# Refining a minibinder against a LuxR-type helix-turn-helix protein

The binder covers a mostly helical surface of an HTH luxR-type domain-containing protein from Streptosporangiales. Basic and polar side chains dominate this surface, beside a loop that exposes a phenylalanine and a leucine.

Target sequence: MRVDDPTRMGLSKREAEVMELIATGHSNGEIAQRLFLSEKTVKNHVNRIYAKLGVESRDTAIGRWLGTTRSDDA

Starting binder: SENLSEAEKEKVRKEIQKDAAAFLKAARKAKTPEEVINLFKKFLDDGVDKYKGSDVKLSILDSMEDEFSDKMLEIVKKLLAQ

Computed backbone of the complex, before any changes:
């Protein structure tokens, strides 16, 4: 399972579910409501996602997840 | 440190199952779906707080979340069917 789906990128099942909701424009509060979680638990998932993707922002996370990046080098 | 023995990991799983049993006991006494959901949220928040600072322990909690979410939803379904 090495060079397959960049959308998995080492995320757990729950983390991938959270990341999909981020990528479709949901706030942490909306994600919490959909998954029956507190915002504290969602923020914990988001922090773990960012660490696994190697990113520091929501916009960069979305770009990495969708495989869409703004490339200046080629 | 992220190097937990298999014995230490199993201790964390048993601790989480003990906390979950207390949550489920309270949830089975609940009268509304909202009460059950709030108990589940508290169970998870307490776990996140307890294991804060340990990626390994938080990973164990995360891996068990789906099981307890399913049990929470089963209780909610029974309340809605009354």
């Amino acid at each position: 399972m090495r060079v397959d789906d960049p959308t998995r990128m080492g995320l757990s099942k729950r983390e991938a579910e959270v990341m999909e909701l981020i990528a479709t424009g949901h706030s942490n509060g909306e994600i919490a409501q959909r998954l029956f979680l507190s915002e504290k638990t969602v923020k914990n998932h988001v922090n773990r996602i960012y660490a696994k993707l190697g990113v520091e922002s929501r916009d960069t996370a979305i770009g990495r997840w969708l495989g869409t990046t703004r490339s200046d080098d080629a | 440190s992220e190097n937990l023995s298999e014995a230490e990991k199993e201790k964390v799983r048993k601790e989480i199952q003990k906390d979950a049993a207390a949550f489920l006991k309270a949830a089975r006494k609940a009268k509304t779906p909202e009460e059950v959901i709030n108990l589940f949220k508290k169970f998870l928040d307490d776990g996140v707080d307890k294991y804060k600072g340990s990626d390994v322990k938080l990973s164990i909690l995360d891996s068990m979340e789906d099981e307890f979410s399913d049990k929470m939803l089963e209780i909610v379904k029974k309340l809605l069917a009354q």

The 82-residue binder meets the target with its second and third helices. Its I37, K41, M72 and L73 gather around target F36, while its D45 hydrogen bonds to target S38 and T41. Binder D49 and D55 form salt bridges with target K40 and R48, respectively, and binder E65 and D66 both pair with target R14.

Each trial alters the template, meaning the best design so far. All structures and effects come from a predictive model, and real binding may differ.

## Trial 1: S59Y and E65I

S59Y and E65I are made in helix 3, and the predicted outcome is a large decline in binding. In the template, binder S59 grazes target R48, while E65 pairs with target R14 and hydrogen bonds to target H45. The variant cannot be placed reliably. Isoleucine can make neither polar bond, a plausible cause, though the bulky tyrosine may contribute.

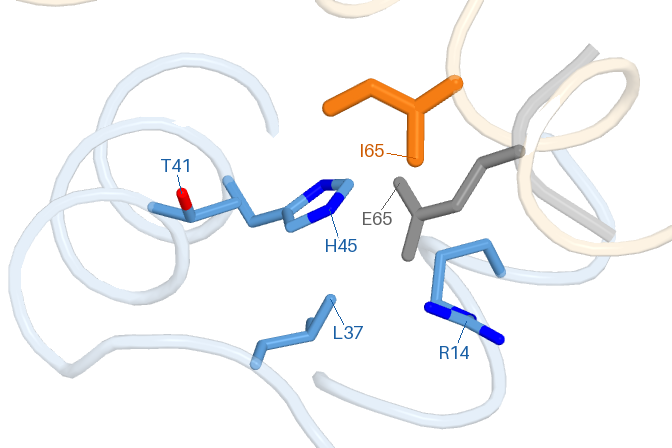
E65I is shown with the old side chain in gray, the new one in orange, and target R14, L37, T41 and H45 in blue. Throughout, dashed lines are the polar contacts of just the one model drawn; the description keeps to bonds found in a majority of the models.

## Trial 2: S59D

S59D, placed in the template, shifts predicted binding favorably. Where serine only brushes target R48, aspartate forms salt bridges with target R48 and K52, apparently outweighing repulsion from nearby target E15. Elsewhere, binder F40 gains contact with target L37, and binder D62 loses its hydrogen bond to target S12. This variant becomes the template.

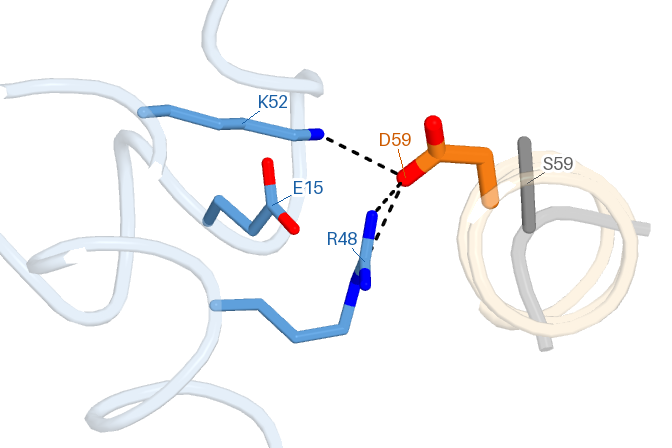
S59D is shown with target E15, R48 and K52.

## Trial 3: D66N and L80E

Once D66N and L80E are in helix 3, affinity is expected to be about the same. Asparagine replaces the salt bridge to target R14 with a hydrogen bond, suggesting that charge is dispensable at binder position 66. Neither residue at position 80 touches the target consistently. The template stays as it is.

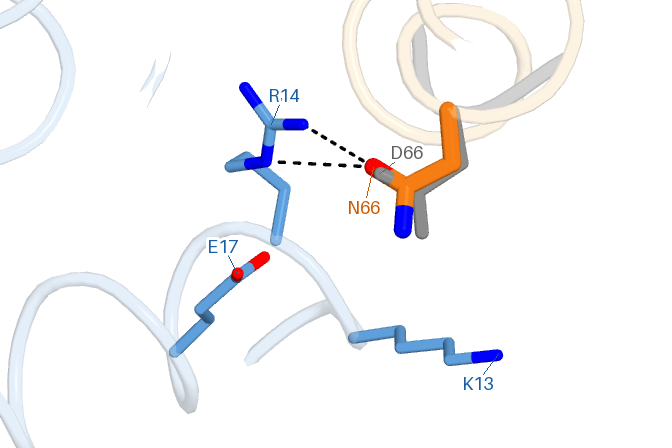
D66N is shown with target K13, R14 and E17.

## Trial 4: L58E

The L58E variant gives a large loss of predicted affinity. Binder L58, in helix 3, rests against target R48, and its replacement leaves no dependable model of the complex. Although glutamate could in principle pair with arginine, this spot may need leucine's nonpolar packing.

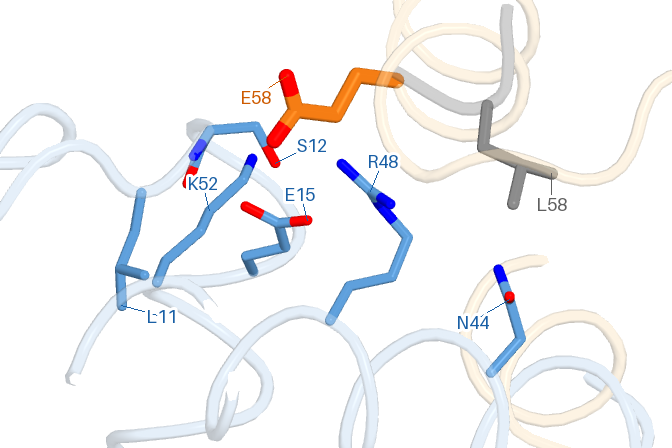
L58E is overlaid on the template's pose, near target E15, N44, R48 and K52.

## Trial 5: D59N and E65Y

When D59N and E65Y are applied, binding is predicted to weaken. Binder N59 offers a hydrogen bond to target R48 in place of aspartate's salt bridges. Binder Y65 lies against target R14 and L37 and bonds to the backbone of target L35, but gives up glutamate's polar links. Both changes remove negative charge facing basic residues, so either could be responsible.

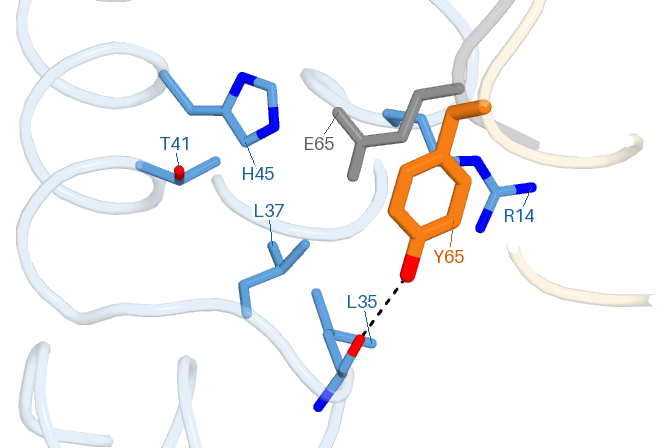
E65Y is shown with target R14, L35, L37, T41 and H45.

## Trial 6: D45T

Helix 2 receives D45T, and the computed result is a decline in binding. Threonine keeps the hydrogen bond to target S38 and the contact with target K40, but loses the bond to target T41. Binder D62 also leaves target H45. A hydroxyl seems unable to span the partners that a carboxylate bridges.

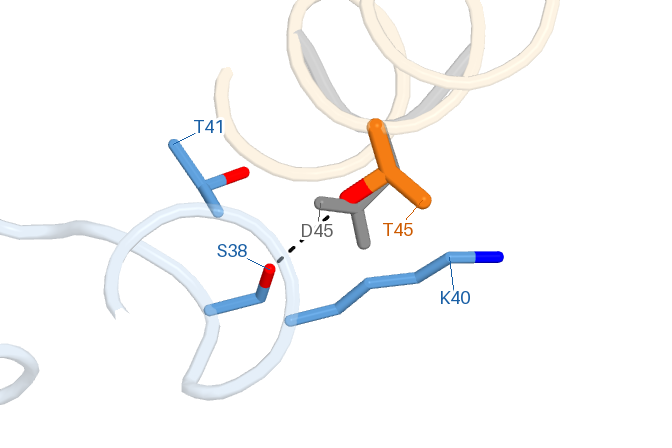
D45T is shown with target S38, K40 and T41.

## Trial 7: E65K and D66Q

Placing E65K and D66Q in the template shifts predicted binding sharply for the worse. Both original acids pair with target R14, and no convincing bound arrangement emerges for the variant. Removing them while setting a lysine beside that arginine probably turns attraction into repulsion.

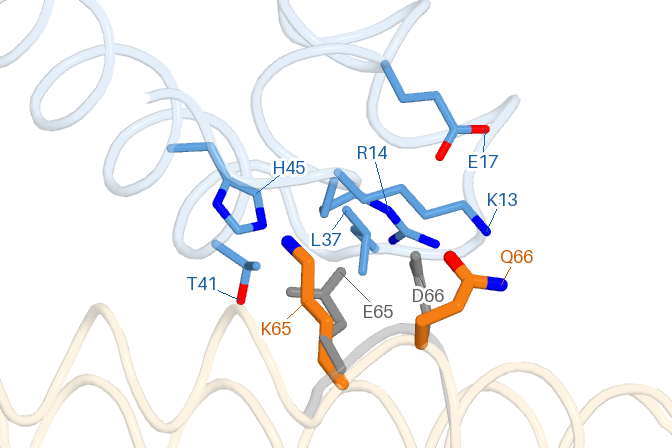
E65K and D66Q are overlaid on the template's pose, near target K13, R14, E17 and H45.

## Trial 8: I37Y and F40Y

With I37Y and F40Y in helix 2, expected affinity is lower. Binder position 37 still touches target F36, while position 40 moves from target L37 to F36. Farther away, binder D62 and D66 gain bonds to target S12 and K13, respectively, but D62 and E65 lose their links to target H45. The larger side chains may shift how the binder sits.

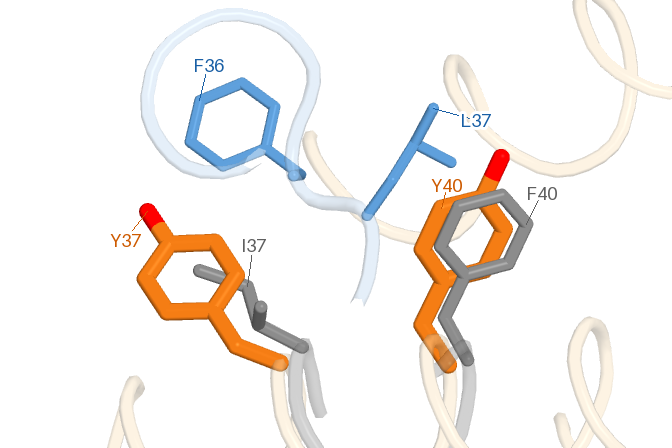
I37Y and F40Y are shown with target F36 and L37.

## Trial 9: E65D

The E65D variant shows a large predicted loss of affinity. Aspartate retains the salt bridge to target R14, but loses the packing against it and the hydrogen bond to target H45. Binder F40 also leaves target L37, and a new salt bridge from binder D66 to target K13 does not compensate. With charge unchanged, glutamate's extra reach appears to matter.

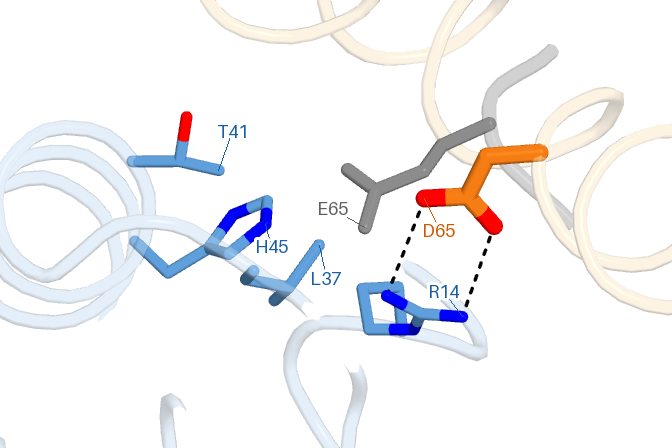
E65D is shown with target R14, L37, T41 and H45.

## Trial 10: D59A

Applying D59A is expected to weaken binding. Alanine only skims target R48, giving up the salt bridges to target R48 and K52, and binder D55 loses its own bridge to that arginine. The aspartate at position 59 may therefore help organize a small charged network.

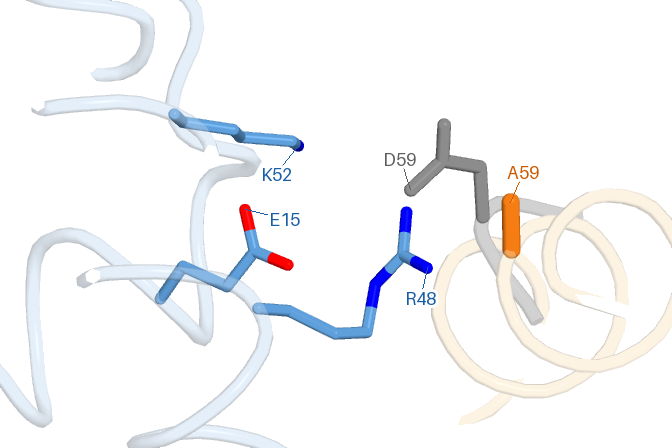
D59A is shown with target E15, R48 and K52.

## Trial 11: L44M

L44M is made in helix 2, with essentially no change in predicted binding. Leucine lightly touches target L37 and T41, whereas methionine settles against L37. Binder F40 and E65 gain packing contacts while binder D45 and D62 lose some, so the effects may cancel. The template keeps leucine.

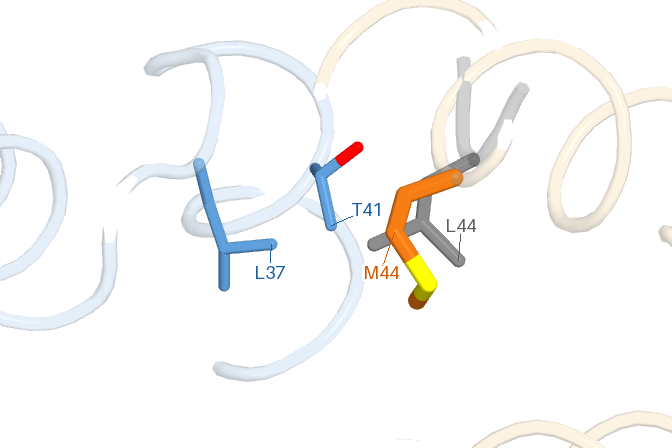
L44M is shown with target L37 and T41.

## Trial 12: D62S and D66N

D62S and D66N, placed together in helix 3, shift predicted binding strongly for the better. Binder D62 touches target H45 but sits near the like charge of target E15; serine removes that charge and hydrogen bonds to target S12. Binder N66 trades a salt bridge for packing against target K13 and R14, plus hydrogen bonds to target E17 and the R14 backbone.

Neutral groups plausibly suit this stretch of mixed charge. D66N makes little difference alongside L80E in trial 3, which points to serine or the combination, but D62S is not tested alone. Both changes join S59D in the template.

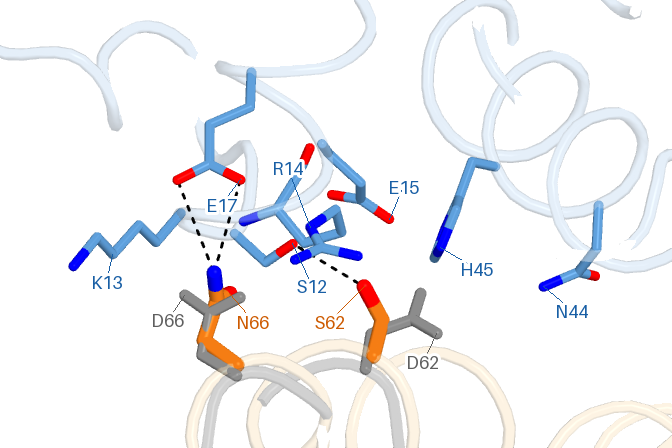
D62S and D66N are shown with target S12, K13, R14, E15, E17 and H45.

## Trial 13: D45S and D55W

Once D45S and D55W are in the sequence, computed affinity is much lower. In the template, D45 links target S38 and T41, and D55, in helix 3, pairs with target R48. The variant's placement is uncertain. Serine's short reach, the lost salt bridge and tryptophan's bulk are all possible causes.

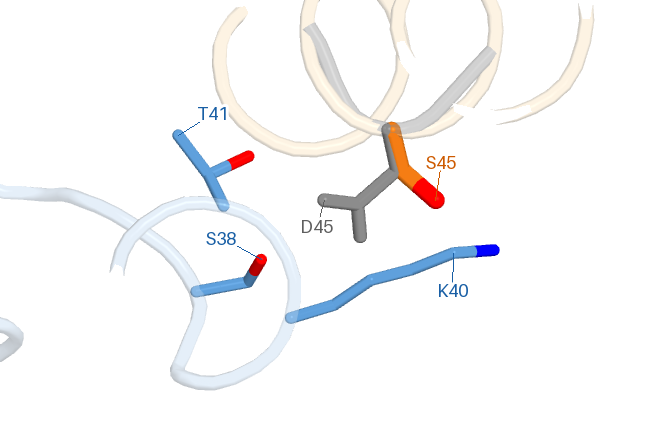
D45S is overlaid on the template's pose, near target S38, K40 and T41.

## Trial 14: D45G and E65K

Combining D45G and E65K brings a large loss of predicted affinity. No trustworthy complex shows the new contacts. Glycine has no side chain to offer target S38 and T41 and may loosen helix 2, while lysine again puts positive charge where the template meets target R14.

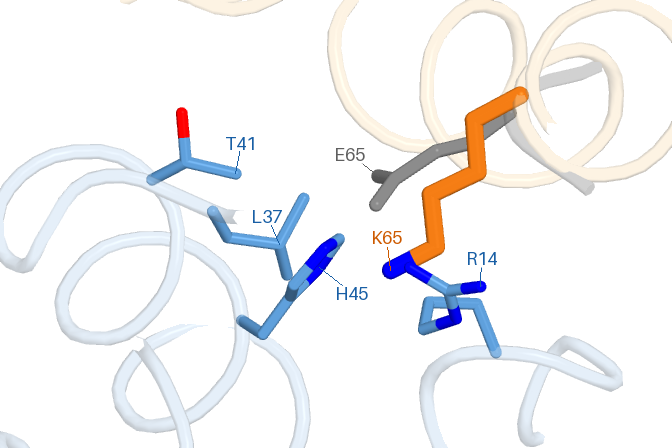
E65K is overlaid on the template's pose, near target R14, L37, T41 and H45.

## Trial 15: S62Q and M72Y

When S62Q and M72Y are applied, modelled binding weakens greatly. Binder S62 bonds to target S12, and M72, farther along helix 3, leans on target F36. Both replacements are larger and might crowd the interface, but without a reliable structure the cause remains open.

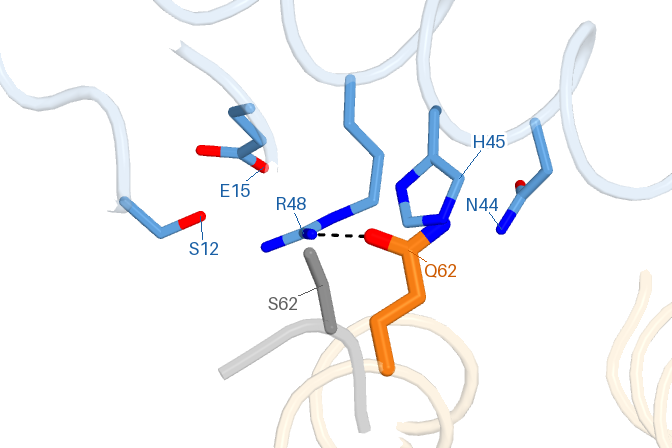
S62Q is shown with target S12, E15, N44, H45 and R48.

## Trial 16: D59A and N66D

D59A and N66D are made, and the predicted outcome is a steep decline in binding. Alanine again forfeits the salt bridges to target R48 and K52. Binder D66 touches target K13 and R14 and bonds to their backbone, but loses the bond to target E17, which it may repel. The drop exceeds that for D59A alone, hinting that N66 contributes, although the templates differ.

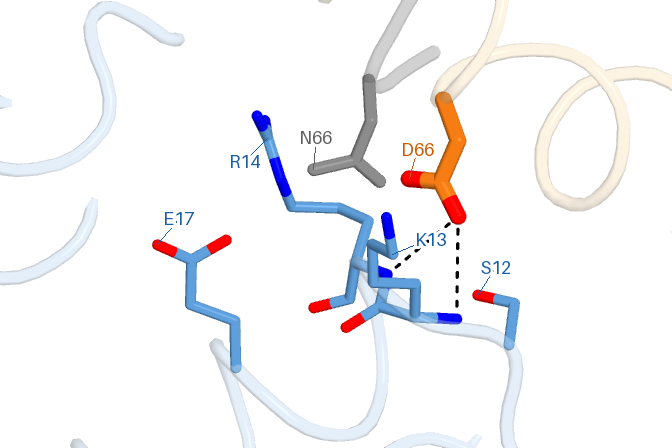
N66D is shown with target S12, K13, R14 and E17.

## The design with S59D, D62S and D66N

The best design comes from trial 12 and carries S59D, D62S and D66N. Its interface is modelled with confidence, and its predicted binding is far better than the starting binder's.

Final binder: SENLSEAEKEKVRKEIQKDAAAFLKAARKAKTPEEVINLFKKFLDDGVDKYKGSDVKLDILSSMENEFSDKMLEIVKKLLAQ

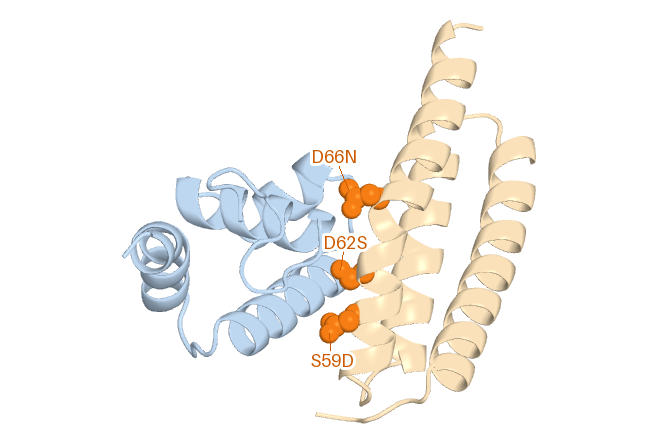
The final complex shows the target in pale blue and the binder in pale orange, with S59D, D62S and D66N as orange spheres.

## What this target wants from a binder

The predictions favor carefully placed acids: binder D59 between target R48 and K52, D45 across target S38 and T41, and E65 reaching target R14 and H45. Side-chain length seems to count as well, since even aspartate serves poorly at position 65. Binder D49 and D55 add salt bridges, though neither is tested alone. Near target E15 and E17, the favored pair is neutral and polar, with serine at binder position 62 and asparagine at 66.

The favored design also keeps leucine at position 58, now beside target N44, and the packing of binder I37, F40, K41, M72 and L73 around target F36 and L37. Methionine is tolerated at binder position 44. The predictions argue against a glutamate at 58, against replacing the acids at 45, 59 and 65, and, more tentatively because the changes come in pairs, against adding bulk at 62 or tyrosines around the target's hydrophobic loop.